A tryptophan, the only one in the target chain, sits on a strand of the FAD-binding FR-type domain of oxidoreductase NdmD from Pseudomonas putida. The site around it mixes hydrophobic strand residues with acidic side chains.

Target sequence: PTHYICEVVTRTQETGDINSYWLKPIGYPLPAFSPGMHISITTPEGSIRQYSLVNGPDERESFIIGVKKEIQSRGGSRSMHEDVKVGTQLKVTLPRNGFPLV

Starting minibinder, 94 residues: SEHDLVAAAAEEAARLLRARLIAFRRIRGGYVHAFQPRLPGDDDDDGGDDDDDDPSYANRNLPPAIVFHLSLPGLSPAERVALIRDRYEERRRQ

In silico complex, binder last:
């Protein structure tokens, strides 16, 4: 597939401005990935944002992302914090590596 | 709280590494730290309001995030910052 629909199965507040989200693909097994790869999510506001996979070594059941909310956010991270809860479904791309810069 | 003190050390390490802390999360056996390296040539802007959902960044090719966990309790804040910096550089080389 070119994308997944993922369900948010857990949300936690990690700091005053960072939430973590666990995203599980609906109808498909979790694909292979390494921490530090990225996925893109269509946010509730409608914009597409890249988020890094921040899974710990034994966390293999879901994609895990961190979303930092900025006070002056223009939409994407704010809508993730305000409108995404357990049960929300999100369109998510397949994991991919970023390009290193020298 | 202890969590808040450890998180503050992670934020200070991010500042010194010129990276953005994008996740800090307790797991069994320690804390996951995740940093997004800043691009070369970015100013060390002390305004502190970098916004990862800025539309101009939506399609940027960023370096891979540096993700690791640390399990060592009992460190002073300075010792923790030093350990984070060492592990960041070690992981970055891989």
């Amino acid at each position: 597939p070119t994308h997944y629909i993922c369900e948010v199965v857990t949300r936690t507040q990690e700091t005053g401005d960072i939430n973590s989200y666990w995203l599980k693909p609906i109808g498909y097994p979790l694909p292979a990935f390494s921490p530090g790869m990225h996925i893109s999510i269509t946010t509730p506001e409608g914009s597409i944002r890249q988020y890094s996979l921040v899974n710990g070594p034994d966390e293999r059941e879901s994609f895990i992302i961190g979303v930092k909310k900025e006070i002056q956010s223009r939409g994407g991270s704010r809508s993730m914090h305000e409108d995404v809860k357990v049960g929300t479904q999100l369109k998510v791309t397949l994991p991919r590596n970023g390009f290193p810069l020298v | 709280s202890e969590h808040d003190l450890v998180a503050a050390a992670a934020e200070e390490a991010a500042r010194l590494l010129r990276a953005r802390l994008i996740a800090f999360r307790r797991i069994r056996g320690g804390y996951v730290h995740a940093f997004q390296p800043r691009l070369p040539g970015d100013d060390d802007d002390d305004g502190g309001d970098d916004d990862d959902d800025d539309p101009s960044y939506a399609n940027r090719n960023l370096p891979p995030a540096i993700v690791f966990h640390l399990s060592l309790p009992g460190l002073s804040p300075a010792e923790r910052v030093a350990l984070i910096r060492d592990r960041y550089e070690e992981r970055r080389r891989q």

All structures and effects here come from comparing computed models, and none is measured.

At the start, binder R25 lies against target W22, E14 and I64, forms a salt bridge with E59 and hydrogen-bonds to the V54 backbone. Binder A23, A34 and V67 gather around target V54. Each candidate makes swaps in the parent, the best binder so far.

P63Y replaces a loop proline that grazes target H38 and F99. Predicted affinity is higher, and this candidate becomes the parent. The tyrosine finds no steady partner, but binder L21 gains a backbone hydrogen bond to target K68, and binder H3 engages target E14 more closely. Some packing is lost elsewhere. Removing the rigid proline may let the binder settle differently.

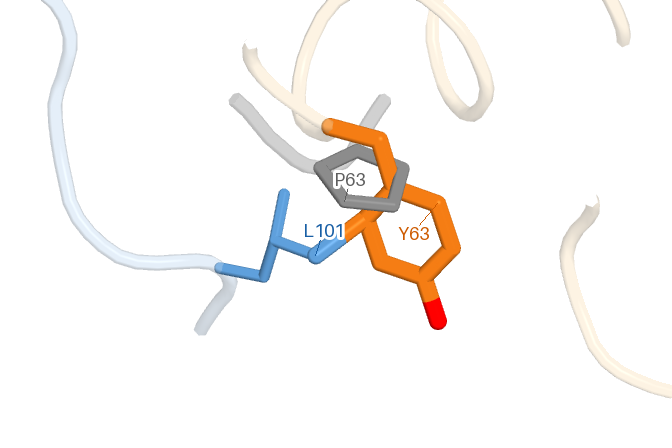
P63Y near target L101, with the old binder laid onto the new pose, the old side chain gray, the new one orange and the target blue. Throughout, dashed lines are the polar contacts of just the one model drawn; the text goes by what most predictions agree on, which may be fewer bonds.

H3K/A23V/Y57E changes a helix histidine bonded to target E14, a strand alanine resting on target G66 and a loop tyrosine brushing target I48 and R49. The set is expected to hurt and is dropped. The lysine pairs with E14, the valine adds target V54, and the glutamate has no lasting contact. However, the pose shifts and binder R25 leaves target W22, which may offset those gains.

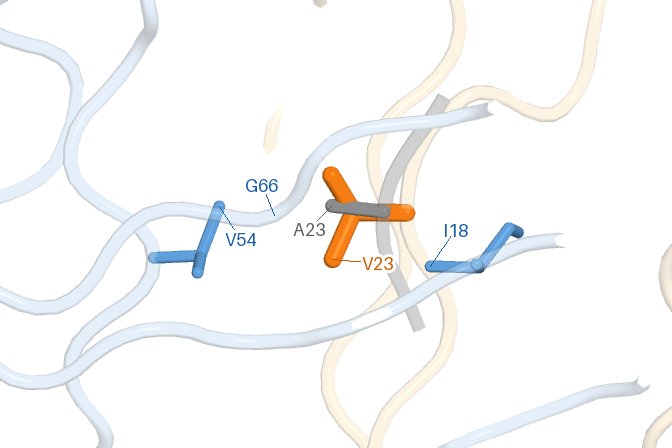
A23V with target I18, V54 and G66.

I27E alters a loop isoleucine that sits against target G56. Predicted affinity decreases, so the parent stays. The new carboxylate lands near target E59, probably trading a nonpolar contact for charge repulsion.

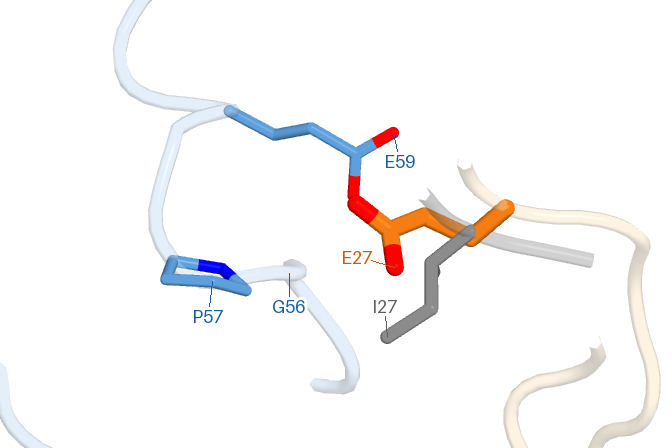
I27E with target G56, P57 and E59.

In F24W/G47D/L62G, the strand phenylalanine skims target E14, T15, I18 and S20, the loop glycine skims Q72, and the loop leucine rests on F99. Predicted affinity is about unchanged, and the parent is kept. In a shifted pose, the tryptophan covers target E14 and T15, the new glycine's backbone bonds to target Q50, and the aspartate has no steady partner. The loss of binder H3's and L21's hydrogen bonds may cancel these gains.

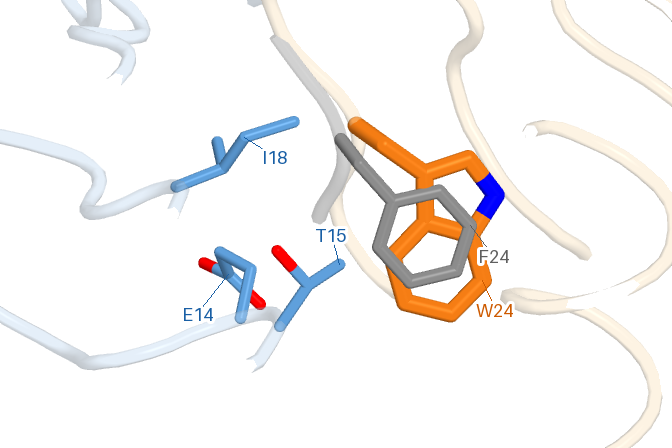
F24W with target E14, T15 and I18.

A23M/R25V/G47E replaces the alanine on target G66, the strand arginine spanning target W22, V54 and E59, and the glycine near target Q72. By the model, this candidate is far less likely to bind, and it is discarded. No reliable pose emerges. Valine cannot supply the arginine's polar bonds, and methionine may crowd the target strand, but these effects cannot be separated.

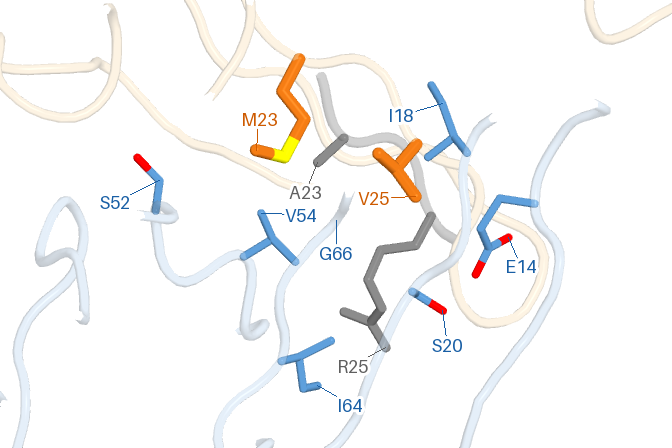
R25V and A23M with target E14, I18, S20, S52, V54, I64 and G66.

P64I exchanges a loop proline in light contact with target G98 and F99. Predicted affinity holds about level, and the proline stays. The isoleucine settles against F99, but the binder moves and its R28 loses a salt bridge to target D58, among other changes. The local gain seems to be balanced elsewhere.

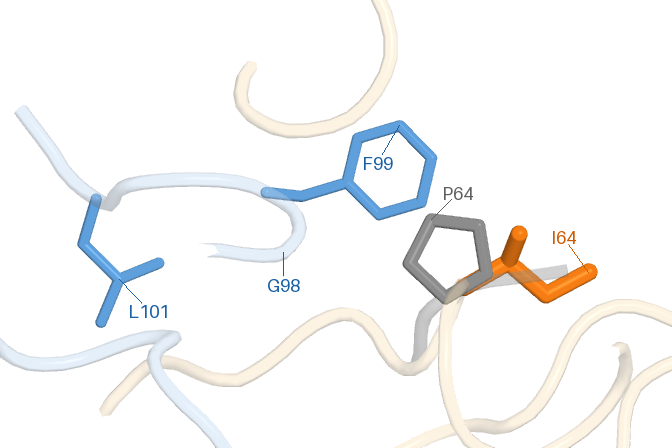
P64I with target G98, F99 and L101.

R25Y/D50F/D52W puts aromatics in place of the arginine paired with target E59 and two loop aspartates, the first grazing target E70 and the second lying on target R49. Predicted affinity is far lower, so the parent stands. The model cannot place this binder with confidence. Tyrosine may fit the arginine's space poorly, though the two bulky loop swaps could also be responsible.

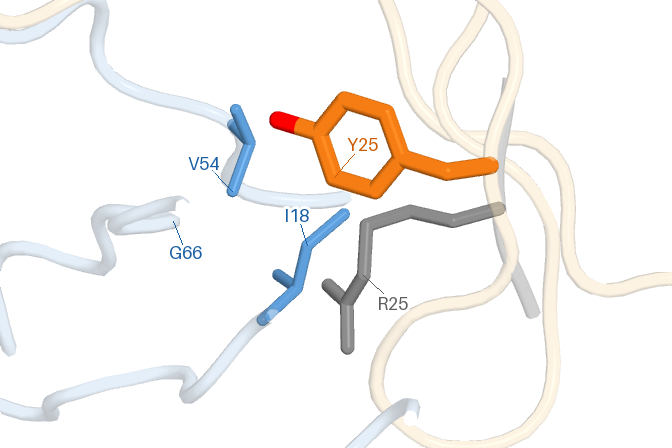
R25Y with target I18, V54 and G66, the old binder laid onto the new pose.

R25L/Y57W/N61Q changes the same arginine, the loop tyrosine near target I48 and R49, and a loop asparagine against target Q50. The candidate is predicted to bind far more weakly and is set aside. Its pose is too uncertain to read. Leucine offers no polar group to target E59, and the recurrence of binder position 25 in these large losses suggests it matters, without isolating it.

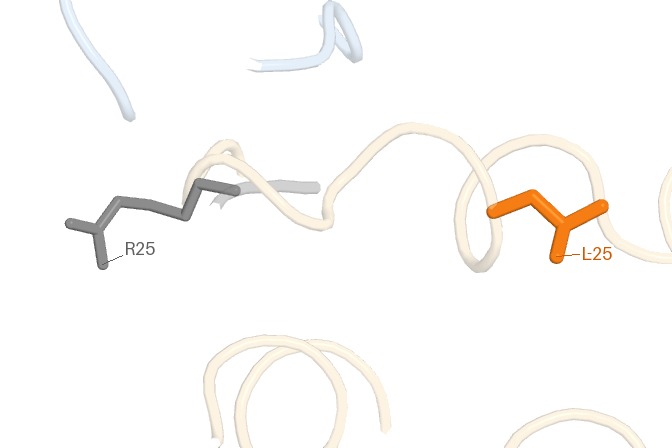
R25L, with the old binder laid onto the new pose and no target residue close enough to draw.

D49L replaces an aspartate in the binder's acidic loop that just reaches target Q72. The swap is expected to hurt and is not kept. The leucine's backbone bonds to target R74, while binder L21, A23 and R25 lose contacts with target K68, G66 and V54, respectively. A hydrophobic side chain may suit this charged loop poorly and unsettle the strand indirectly.

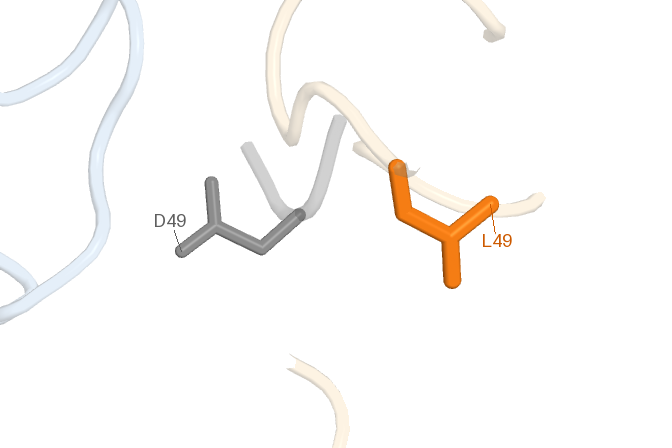
D49L, with the old binder overlaid on the new pose and no target residue in drawing range.

H69Q changes a strand histidine that has no steady target contact in the parent. Predicted affinity increases, and the swap is carried forward. The glutamine only brushes target P57, so the contacts do not explain the gain.

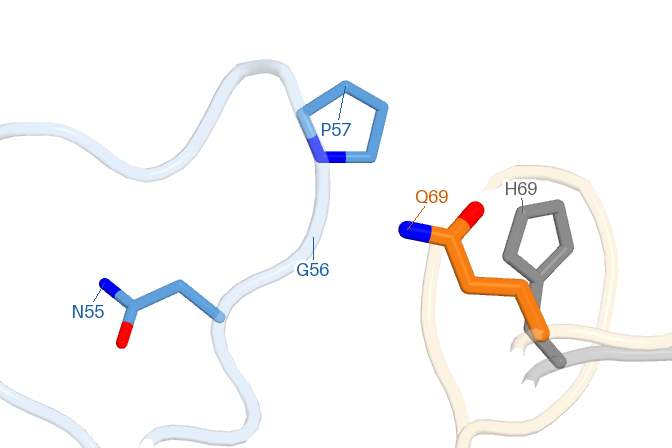
H69Q with target N55, G56 and P57.

D54N neutralizes a binder loop aspartate with no regular partner on the target. It makes little difference to predicted affinity and is left out. The asparagine is equally unengaged, which may be why its charge matters little, although the pose shifts.

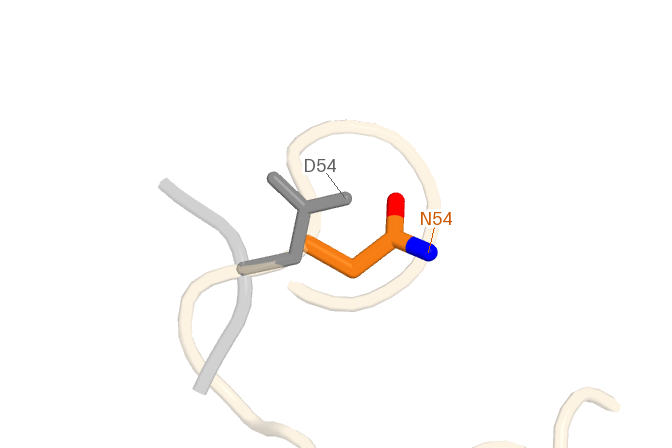
D54N, with no target residue near enough to show.

D49E lengthens a loop aspartate that now grazes target R49. The candidate is predicted to bind about as tightly as the parent, which is retained. The glutamate's backbone bonds to target R74, and binder D50 gains a salt bridge there as the pose moves. Set beside D49L, this suggests that charge or polarity matters more here than length.

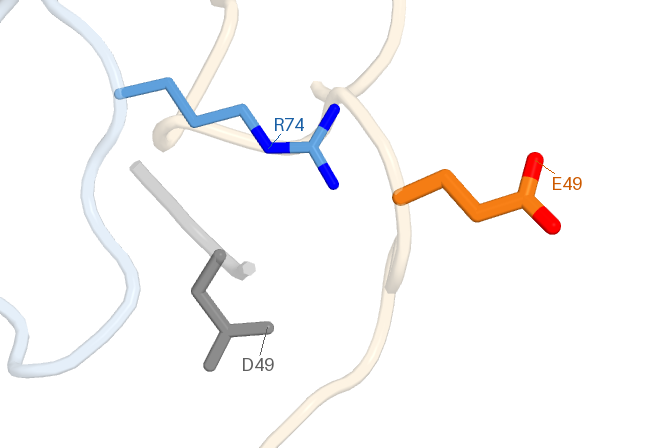
D49E with target R74, the old binder laid onto the new pose.

R28K/G29Y/D51G alters three binder loop residues, of which only the arginine has a steady partner, target D58. Predicted affinity decreases sharply, and the parent remains. There is no dependable pose to inspect. The salt bridge to D58 also disappears with P64I at no clear cost, so replacing a flexible glycine with tyrosine is a plausible cause, though it is not tested alone.

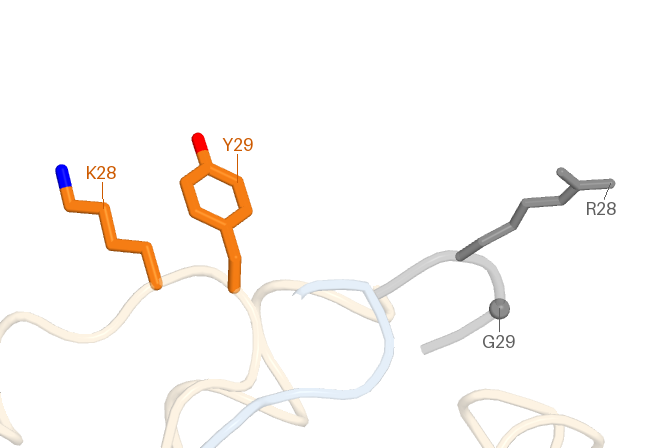
R28K and G29Y, with the old binder laid onto the new pose and no target residue close enough to draw.

R25H replaces only the arginine that lies across target E14, W22, V54 and I64 and pairs with E59. Predicted affinity is essentially the same, and the parent keeps arginine. In a shifted pose, histidine still contacts target W22, V54 and I64 and hydrogen-bonds to E59. That packing plus a well-placed polar bond appears able to stand in for the salt bridge.

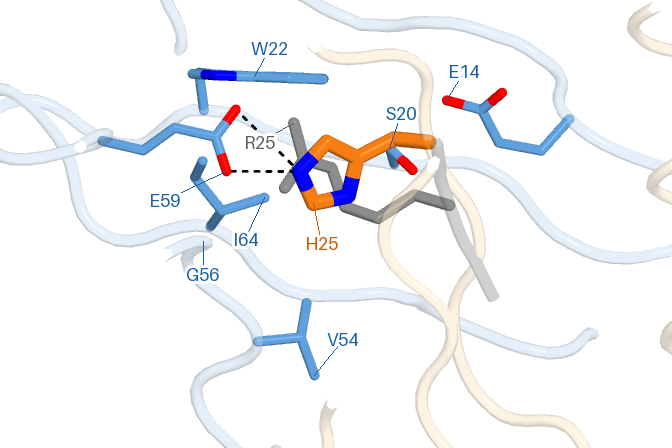
R25H with target E14, S20, W22, V54, G56, E59 and I64.

A9K/H33F/D49E changes a helix alanine and a strand histidine, neither in steady contact with the target, along with the aspartate grazing target R49. The candidate is predicted to bind slightly more tightly and becomes the parent. The lysine and phenylalanine remain unengaged, the glutamate still only grazes R49, and binder D52 loses its salt bridge to that residue as the pose shifts. These contacts leave the gain unexplained. D49E alone is neutral, which hints at the other swaps or the combination.

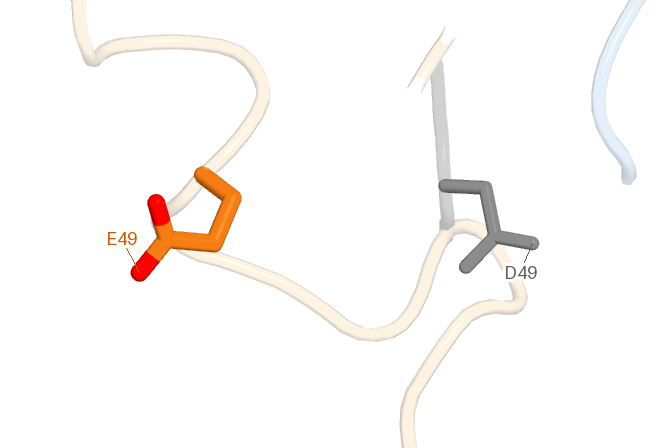
D49E, with the old binder overlaid on the new pose and no target residue near enough to show.

The best design overall carries A9K/H33F/D49E/P63Y/H69Q. Its modelled interface is confident, and its predicted affinity is far higher than that of the start.

Final sequence: SEHDLVAAKAEEAARLLRARLIAFRRIRGGYVFAFQPRLPGDDDDDGGEDDDDDPSYANRNLYPAIVFQLSLPGLSPAERVALIRDRYEERRRQ

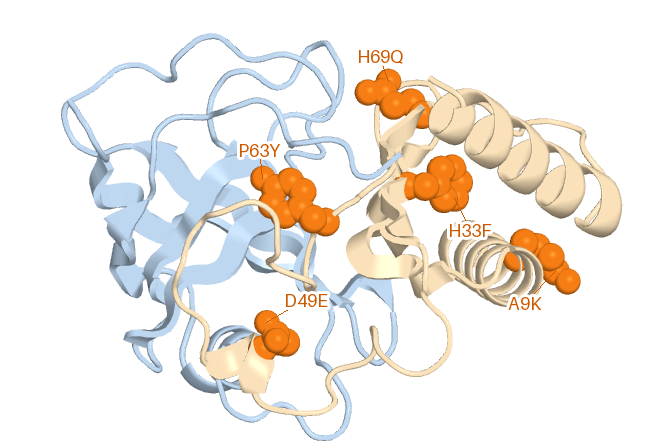
The final complex, with the target pale blue, the binder pale orange and side chains that differ from the start as orange spheres.

The predictions favor a binder anchored by its first strand. Position 25 needs a side chain that lies against target W22, V54 and I64 while bonding to E59, as arginine and histidine do. In the final model, binder L21 meets target I18 and K68, small A23 fits against target G66, and nonpolar I27 covers target G56. Binder R20 and R28 pair with target E70 and D58, and binder H3 bonds to target E14. Tyrosine is favored at binder position 63 and glutamine at 69, where they end up contacting target F99 and the N55 backbone, respectively.

The predictions argue against an acid at binder position 27 and leucine in place of the acid at 49. Valine, leucine or tyrosine at 25 and tyrosine at 29 are also suspect, though they appear only alongside other swaps. Extra local contacts are not expected to help when they cost the binder its existing hold on the target strands.